The target was secreted Ly-6/uPAR domain-containing protein 2, whose residues carry no prefix: MQFHAGFLLAILLSLQLASAQAMWCHHCKGFGGCSHKSRCRGDSTHCVTVATRDLISFNNLPLVTKRCQRGCPTIESLGLGPNVSIVCCQASLCNQD

The starting antibody Fv, with heavy (H:) and light (L:) chains each numbered sequentially, was: VH: QVQLQESGPGLVKPSETLSLTCTVSGFSISSGNWHWVRQAPGKGLEWLGVINHSGNSGYNTPFTSRLTISVDTSKNQFSLKLSSVTAADTAVYYCARNETTYLLHWGQGTLVTVSS VL: EIVLTQSPDFQSVTPKEKVTITCRASQSVDDDLHWYQQKPDQSPKLLIKHVDELESGIPSRFSGSGSGTDFTLTINSLEAEDAATYYCQQRYGTGTTFGQGTKLEIK

Structure prediction before any mutation:
């Protein structure tokens, strides 16, 4: 093995490690939407947007929750009742309004 | 420097409406979500509800029939009205502002006693 | 609705000892779990946000840990001024709930 090949492999591994840096998502809660950039915990794989609608509220804008998460949750796993929608994505800050 | 200050009557008769106002200074009410939290004497903290500057609100479930939170952006204030009060509504009432999902800024609280 | 249950309700503690307070959620709240200190006749004060992030100006003897449903507040070397009631709080759901509180007293 040539020294040149080992050096190229080290560079490629370094680039891969750099691309695996901490994920960022919006992490916030607000009526109709929100924005707050946050650094995720190291085991996060998705940015999530959850919209919950309260039919009793005086104003019918959904309460929007944005967060980091490991995996994309199902509506059932959230425990927030049936009037919930979920959008997941896997790029940093992809859960923008 | 963000400051929140509760104001209103300290004594309310049973069956009447408790009315409080929170005055916000050092920060625009358009920048955030604004909460009411109460604490009965010797008891824990109880969240009542939240409102934003556009009047969008959410209430704790036991209070949905009796509680109204409102906002007056021109006065930089938000308010609480709790109807049909009983002695169980005697508490210190706090207003608060959240960052992300935690309540960072709190008023000093005001005691409201429900008594004949 | 998400219920937060703290343990213990009350603890009498010797200064300089380690104190551990737990908060258990009835369902996952992910990392939307926060800790407050409340001294008599004062407003609650934020200690720890998002499980383990120490708020600015809070002494480093305070720390938090946990995830999902089980969370812990630790005071590594109790000081006299730490005598207070401690609350956990979540806003994962549509509303906010607090734990019932843990009162710490100095022996």
């Amino acid at each position: 093995m040539q020294f040149h090949a080992g050096f190229l492999l080290a560079i490629l591994l370094s680039l891969q490690l750099a691309s695996a840096q901490a994920m960022w998502c919006h992490h916030c809660k607000g009526f109709g939407g929100c924005s707050h950039k946050s650094r995720c915990r190291g085991d996060s794989t998705h940015c999530v947007t959850v919209a919950t609608r309260d039919l009793i509220s005086f104003n019918n804008l959904p309460l929007v929750t944005k967060r980091c998460q490991r995996g994309c949750p199902t509506i059932e796993s959230l425990g927030l009742g049936p009037n919930v929608s979920i959008v997941c994505c896997q790029a940093s800050l992809c859960n923008q309004d | 420097q963000v400051q929140l200050q509760e104001s209103g009557p300290g004594l309310v008769k049973p069956s009447e409406t408790l009315s409080l106002t929170c005055t916000v200074s050092g920060f625009s009410i358009s920048s955030g979500n604004w909460h009411w939290v109460r604490q009965a004497p010797g008891k824990g903290l109880e969240w009542l509800g939240v409102i934003n500057h556009s009047g969008n609100s959410g209430y704790n479930t036991p209070f949905t029939s009796r509680l109204t939170i409102s906002v007056d952006t021109s006065k930089n204030q938000f308010s609480l009205k709790l109807s049909s009060v009983t002695a169980a509504d005697t508490a210190v009432y706090y207003c608060a502002r959240n960052e992300t999902t935690y309540l960072l800024h709190w008023g000093q609280g005001t005691l409201v006693t429900v008594s004949s | 609705e998400i219920v937060l249950t703290q343990s213990p309700d009350f603890q009498s503690v010797t200064p300089k000892e380690k104190v551990t307070i737990t908060c258990r959620a009835s369902q996952s709240v992910d990392d939307d779990l926060h800790w407050y200190q409340q001294k008599p006749d004062q407003s609650p004060k934020l200690l720890i946000k998002h499980v383990d992030e120490l708020e600015s100006g809070i002494p480093s003897r305070f720390s938090g840990s946990g995830s999902g449903t089980d969370f812990t507040l630790t005071i590594n070397s109790l000081e006299a001024e730490d005598a207070a009631t401690y609350y956990c709080q979540q806003r994962y759901g549509t509303g906010t709930t607090f734990g019932q509180g843990t009162k710490l007293e100095i022996k």

All structures and outcomes described here were computed, and none was measured.

## Variant 1: H:N33P

Judged against the starting design, H:N33P conferred greatly diminished predicted binding. The asparagine, in CDR-H1, had only grazed target K29 and F31, yet the proline variant could not be placed reliably on the target. Proline restricts the backbone and lacks an amide hydrogen, so it may have distorted the loop.

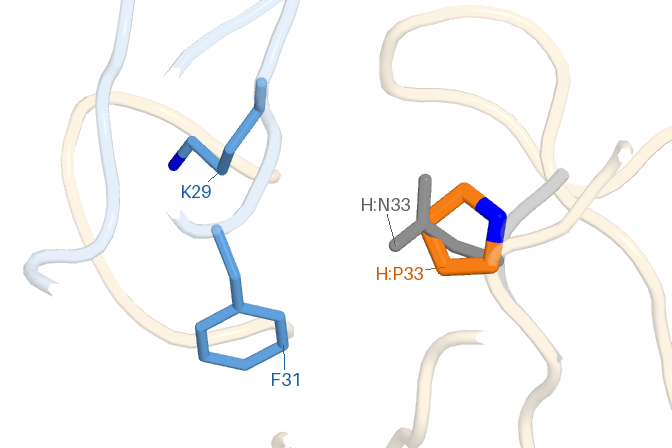
H:N33P is laid onto the earlier pose beside target K29 and F31, with the old side chain gray, the new one orange and target residues blue. The close-ups each come from a single predicted structure, whose polar contacts are dashed; the text counts only contacts that most of the models share.

## Variant 2: L:Y92D

With L:Y92D, modelled binding got much worse. The tyrosine in CDR-L3 had made a backbone hydrogen bond to K29, and no dependable complex emerged after the swap. Aspartate offers the same backbone atoms, which suggested that the trouble lay in trading a large aromatic ring for a short, charged group.

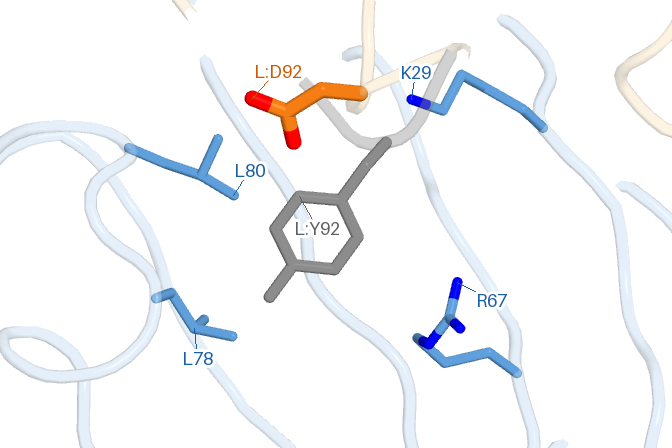
L:Y92D is overlaid on the earlier pose with target K29, R67, L78 and L80.

## Variant 3: L:V29E

As a result of L:V29E, predicted affinity fell sharply. The valine had no consistent contact with the target, and the variant's placement was uncertain. This CDR-L1 position commonly points inward, so a charge there may have unsettled the loop that presented L:D30 and L:D31 to target R67 and R41.

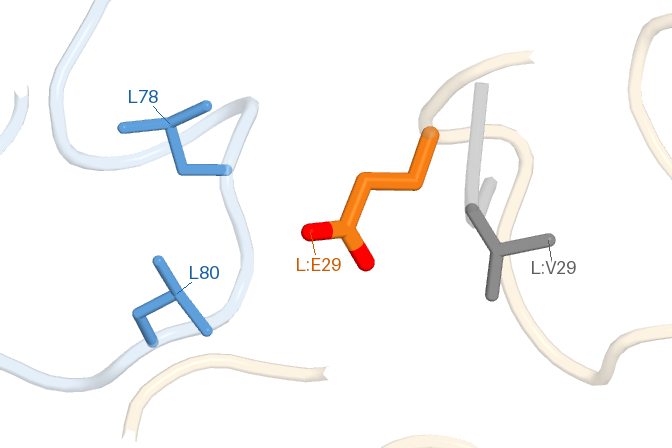
L:V29E is superimposed on the earlier pose, with target L78 and L80.

## Variant 4: H:N56I and L:V51W

The computed affinity of the variant carrying H:N56I and L:V51W was far below that of the working design, still the starting sequence. H:N56 in CDR-H2 had rested against F31, N59 and L61, while L:V51 in CDR-L2 had no regular target partner. The variant gave no trustworthy pose. Either the lost amide or the bulky tryptophan could have been responsible.

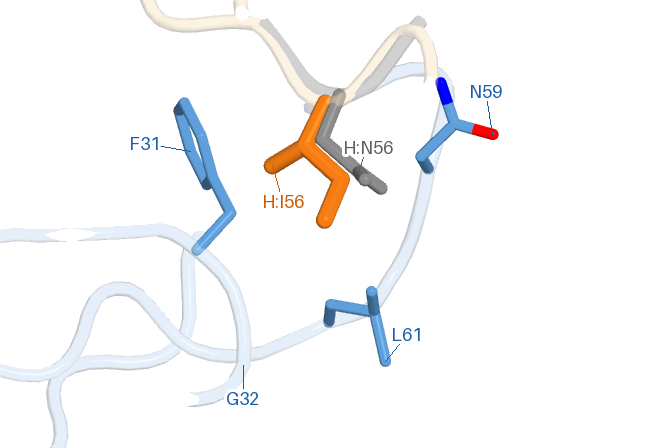
H:N56I is laid onto the earlier pose among target F31, G32, N59 and L61.

## Variant 5: L:V29P and L:R91Q

Against the working design, L:V29P with L:R91Q gave weaker predicted binding. L:R91 in CDR-L3 had lain against K29 and hydrogen-bonded to it through the backbone, despite their like charges. Glutamine would remove that repulsion, but it came with a proline that may have bent CDR-L1. The resulting complex was too uncertain to interpret.

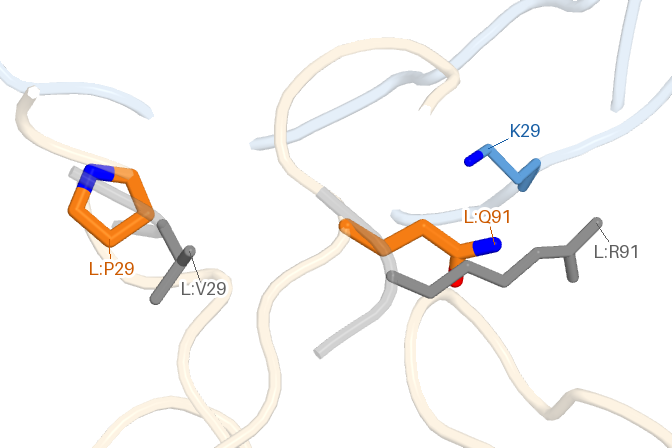
L:R91Q and L:V29P are shown with target K29.

## Variant 6: H:G55H and L:D31N

When it came to H:G55H with L:D31N, modelled binding got worse. H:G55 in CDR-H2 had made a backbone hydrogen bond to N59, and L:D31 a salt bridge to R41. The variant had no well-defined pose. Asparagine cannot supply the charge for that bridge, and histidine may have strained a turn suited to glycine, but neither swap was tested alone.

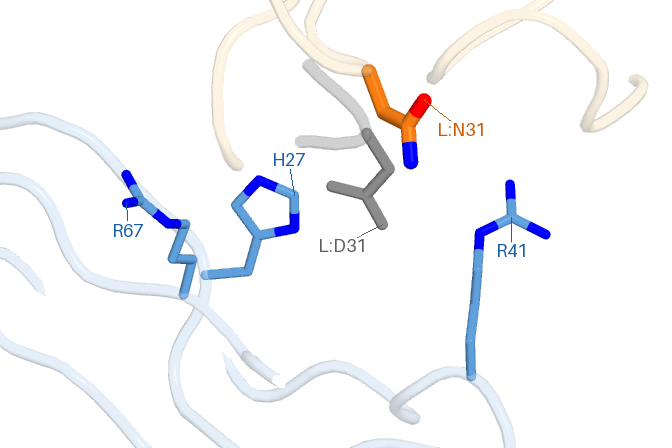
L:D31N appears with target H27, R41 and R67.

## Variant 7: H:N52D

Following H:N52D, predicted affinity increased, and this variant became the working design. Both asparagine and aspartate sat against F31 from CDR-H2, while elsewhere H:T100 lost its contact with target H36. These contacts did not explain the gain. The new charge may have suited a site rich in basic residues, at almost no change in shape.

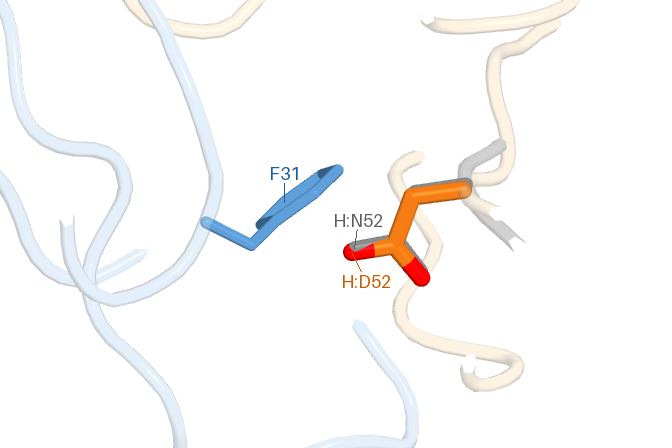
H:N52D is shown beside target F31.

## Variant 8: H:S57T and L:R91G

The variant with H:S57T and L:R91G had lower computed affinity than the working design. At H:57 in CDR-H2, threonine only brushed the target, as serine had. Glycine at L:91 kept the backbone hydrogen bond to K29 but gave up the packing against it.

The L:D30 salt bridge to R67 also disappeared, as did hydrogen bonds from L:Y92 to K29 and L:Q27 to G79. New contacts from H:N33 to K29 and L:Y92 to R67 apparently did not compensate.

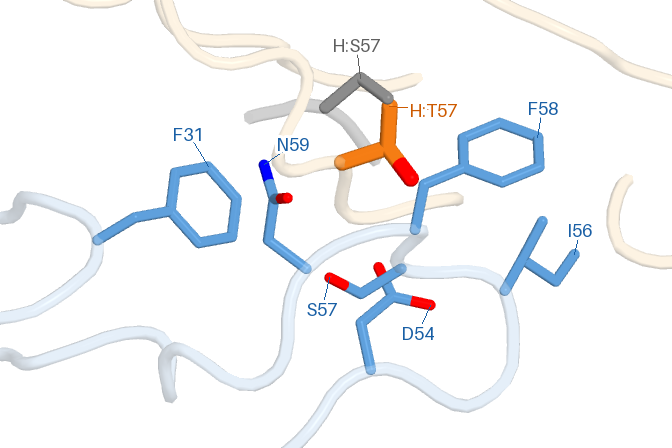
H:S57T is drawn with target F31, D54 and I56 through N59.

## Variant 9: H:V50I

Compared with the working design, H:V50I conferred diminished predicted binding. Valine and isoleucine both leaned on F31 from CDR-H2, so the contacts offered no explanation. One possibility was that the space beside the ring was already filled, leaving little room for an extra carbon.

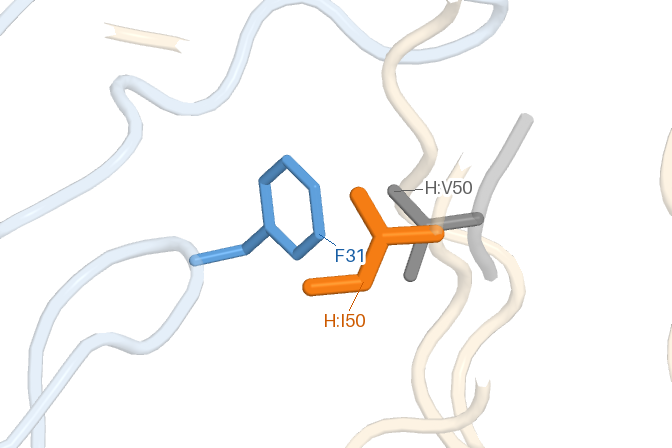
H:V50I appears next to target F31.

## Variant 10: H:S57A and L:R91N

With H:S57A and L:R91N, modelled binding stayed about where it was, and the pair was not kept. Alanine remained at the fringe of the interface. Asparagine preserved the arginine's packing and backbone bond to K29 and added a hydrogen bond to that residue.

The pose shifted, bringing H:W47 and H:Y59 onto target L55 and H:N33 onto the K29 backbone. However, L:D30 lost its bridge to R67, and L:Y92 its bonds to K29 and L78. Gains and losses seemed to cancel.

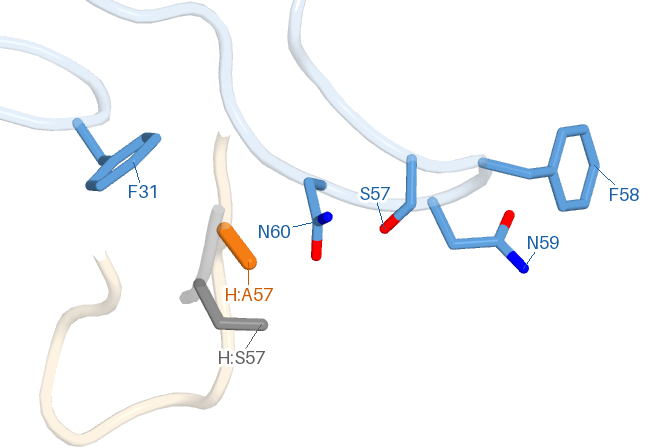
H:S57A is shown with target F31 and S57 through N60.

## Variant 11: L:Y92F

As a result of L:Y92F, predicted affinity dropped steeply. In the working design, the tyrosine nestled against target L78 and L80 and hydrogen-bonded to the L78 backbone, besides its own backbone bond to K29. Phenylalanine yielded no reliable complex. Since it lacks only the hydroxyl, that group probably helped seat the ring.

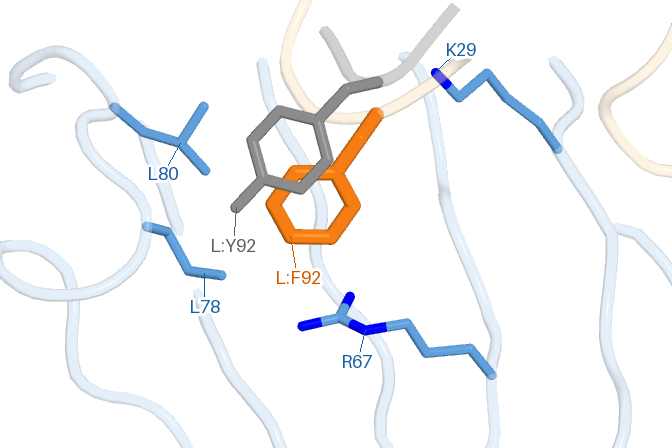
L:Y92F is pictured with target K29, R67, L78 and L80.

## Variant 12: L:Y92A

The L:Y92A variant's expected affinity was lower than the working design's. Alanine retained the backbone bond to K29 but no longer reached L78 or L80, and L:R91 lost its backbone bond to K29. Contacts formed from H:N33 to K29, H:T68 to F58 and H:T100 to target H36. That adjustment may explain why alanine cost less than phenylalanine.

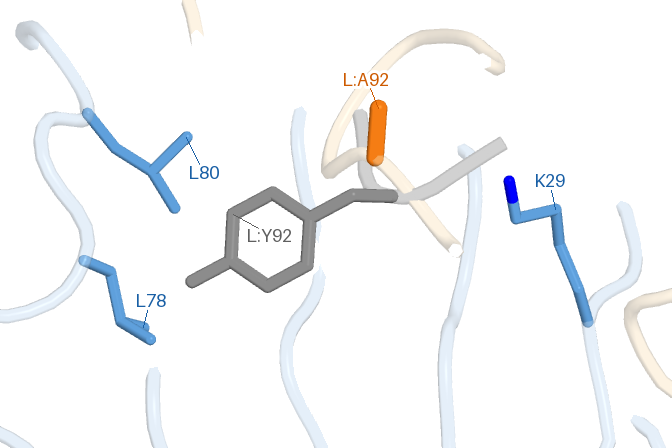
L:Y92A is drawn with target K29, L78 and L80.

## Variant 13: L:T94P and L:T96D

Judged against the working design, L:T94P with L:T96D improved predicted binding, and both CDR-L3 swaps were carried forward. L:T94 had touched T52, D54 and L63, whereas proline met T52, L55 and L80 in a shifted pose. L:T96 had lacked a stable partner, and aspartate just reached K29.

H:N33 gained a hydrogen bond to the K29 backbone, while H:N56 traded N59 for N60 and bonded to the L61 backbone. Bonds from H:G55 to N59 and L:Q27 to G79 were lost. Proline may have stiffened the loop against a nonpolar patch, and aspartate may have complemented the lysine, but their contributions were not separated here.

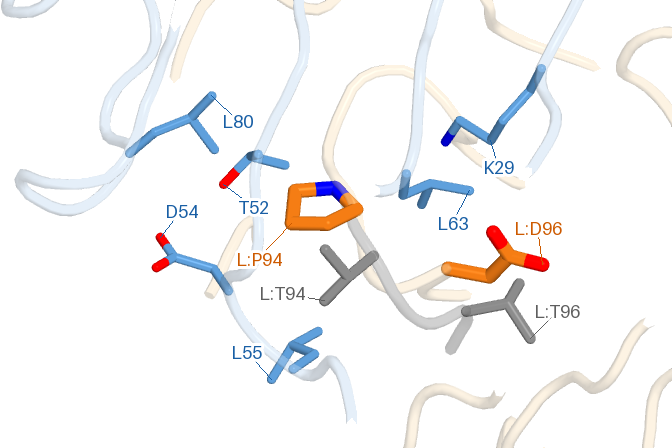
L:T94P and L:T96D appear with target K29, T52, D54, L55, L63 and L80.

## Variant 14: L:G95H

When it came to L:G95H, modelled binding got better, and the swap joined the working design. Glycine in CDR-L3 had merely skimmed L55. Histidine hydrogen-bonded to target S57 and packed against S57 and F58, plausibly because its ring offers both polar atoms and a flat face.

H:S57 also formed hydrogen bonds with target N59, including a backbone pairing, and H:Y59 moved its backbone pairing from target L55 to S57. H:N56 let go of N60. The histidine appeared to help align this target loop along CDR-H2.

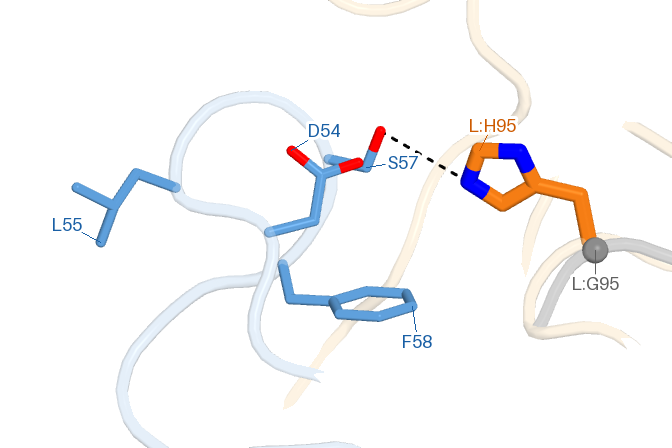
L:G95H is shown with target D54, L55, S57 and F58.

## Variant 15: L:P94S

Following L:P94S, predicted affinity decreased. Proline had been resting on T52 and F58. Serine kept only F58, and neighboring L:H95 lost its contact with that ring. This single swap supported a role for the proline itself, perhaps through nonpolar packing and a rigid backbone that positioned the histidine.

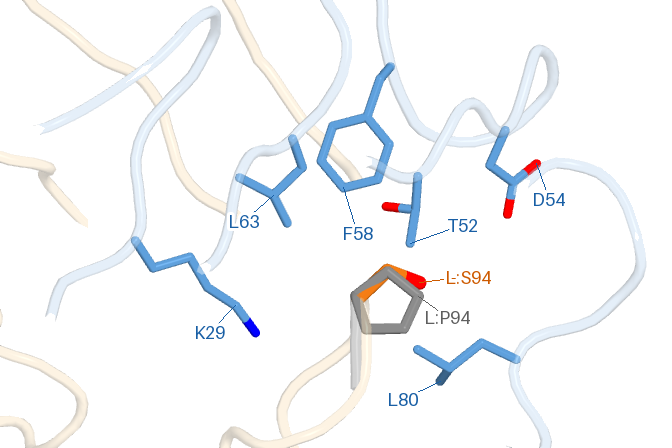
L:P94S is drawn among target K29, T52, D54, F58, L63 and L80.

## Variant 16: H:D52A

The H:D52A variant's computed affinity was below the working design's. Aspartate had lain against F31, which alanine hardly reached. L:P94 also came away from T52 and L:H95 from F58, although L:Q27 gained a bond to the G79 backbone. Together with the asparagine comparison, this suggested that both reach and charge mattered at H:52.

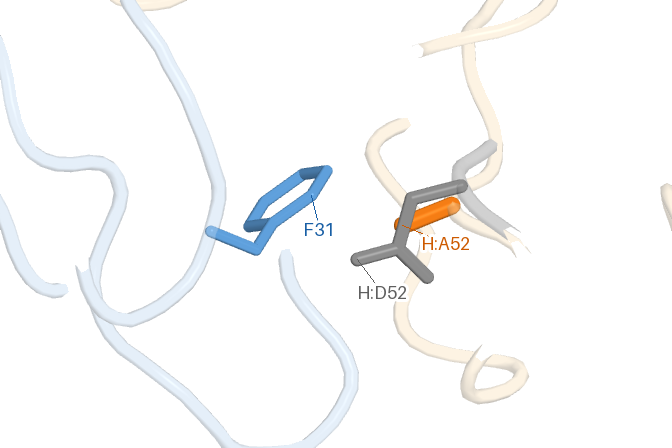
H:D52A is pictured beside target F31.

## Variant 17: H:N98F

Relative to the working design, H:N98F gave diminished predicted binding. The asparagine in CDR-H3 had lightly touched K29, and phenylalanine found no consistent partner. H:T100 lost its backbone pairing with K29, H:T101 left C28, and L:Y92 left L80. The larger ring may have displaced CDR-H3, at a cost that new contacts between the CDR-L1 aspartates and R67 did not repay.

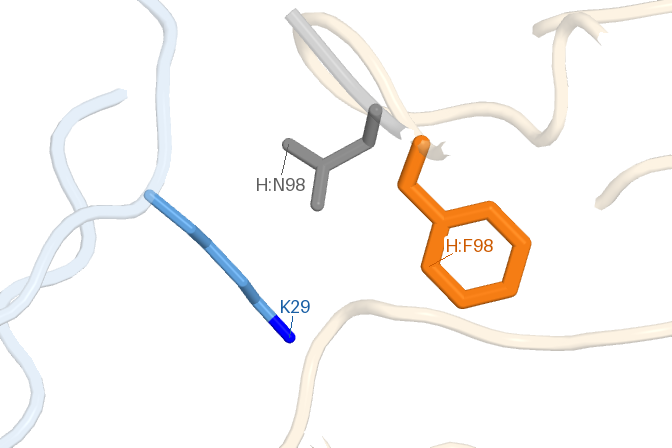
H:N98F is shown with target K29.

## The resulting design

The best design overall was variant 14, which carried H:N52D, L:T94P, L:G95H and L:T96D. It had a confidently modelled interface and far better predicted binding than the start.

Its sequence was: VH: QVQLQESGPGLVKPSETLSLTCTVSGFSISSGNWHWVRQAPGKGLEWLGVIDHSGNSGYNTPFTSRLTISVDTSKNQFSLKLSSVTAADTAVYYCARNETTYLLHWGQGTLVTVSS VL: EIVLTQSPDFQSVTPKEKVTITCRASQSVDDDLHWYQQKPDQSPKLLIKHVDELESGIPSRFSGSGSGTDFTLTINSLEAEDAATYYCQQRYGPHDTFGQGTKLEIK

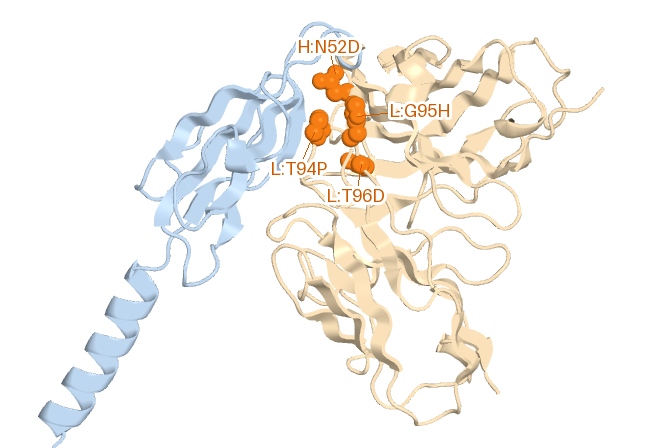
The whole final complex is shown with the target pale blue, the binder pale orange and side chains that differ from the start as orange spheres.

## What the target wanted from a binder

The predictions favored surrounding target K29 with hydrogen bonds, supplied by H:N33 and the backbones of H:T100, L:R91 and L:G93. Around F31 they favored modest side chains, with valine at H:50 and aspartate at H:52 alongside H:N56. Acidic residues met the target's arginines, L:D30 at R67 and L:D31 and L:D52 at R41, although no variant isolated those bridges.

In CDR-L3, the preferred residues were tyrosine at L:92, with its hydroxyl for the L78 backbone, proline at L:94 against T52 and F58, and histidine at L:95 against target S57 and F58. Aspartate at L:96 accompanied a gain but was never tested alone. L:91 accepted asparagine when paired with H:S57A.

The predictions argued against replacing L:Y92, even with phenylalanine, enlarging H:V50 or trimming H:D52. They also disfavored proline at H:33, glutamate at L:29 and phenylalanine at H:98, where residues with little or no direct contact when swapped probably kept the binding loops in shape.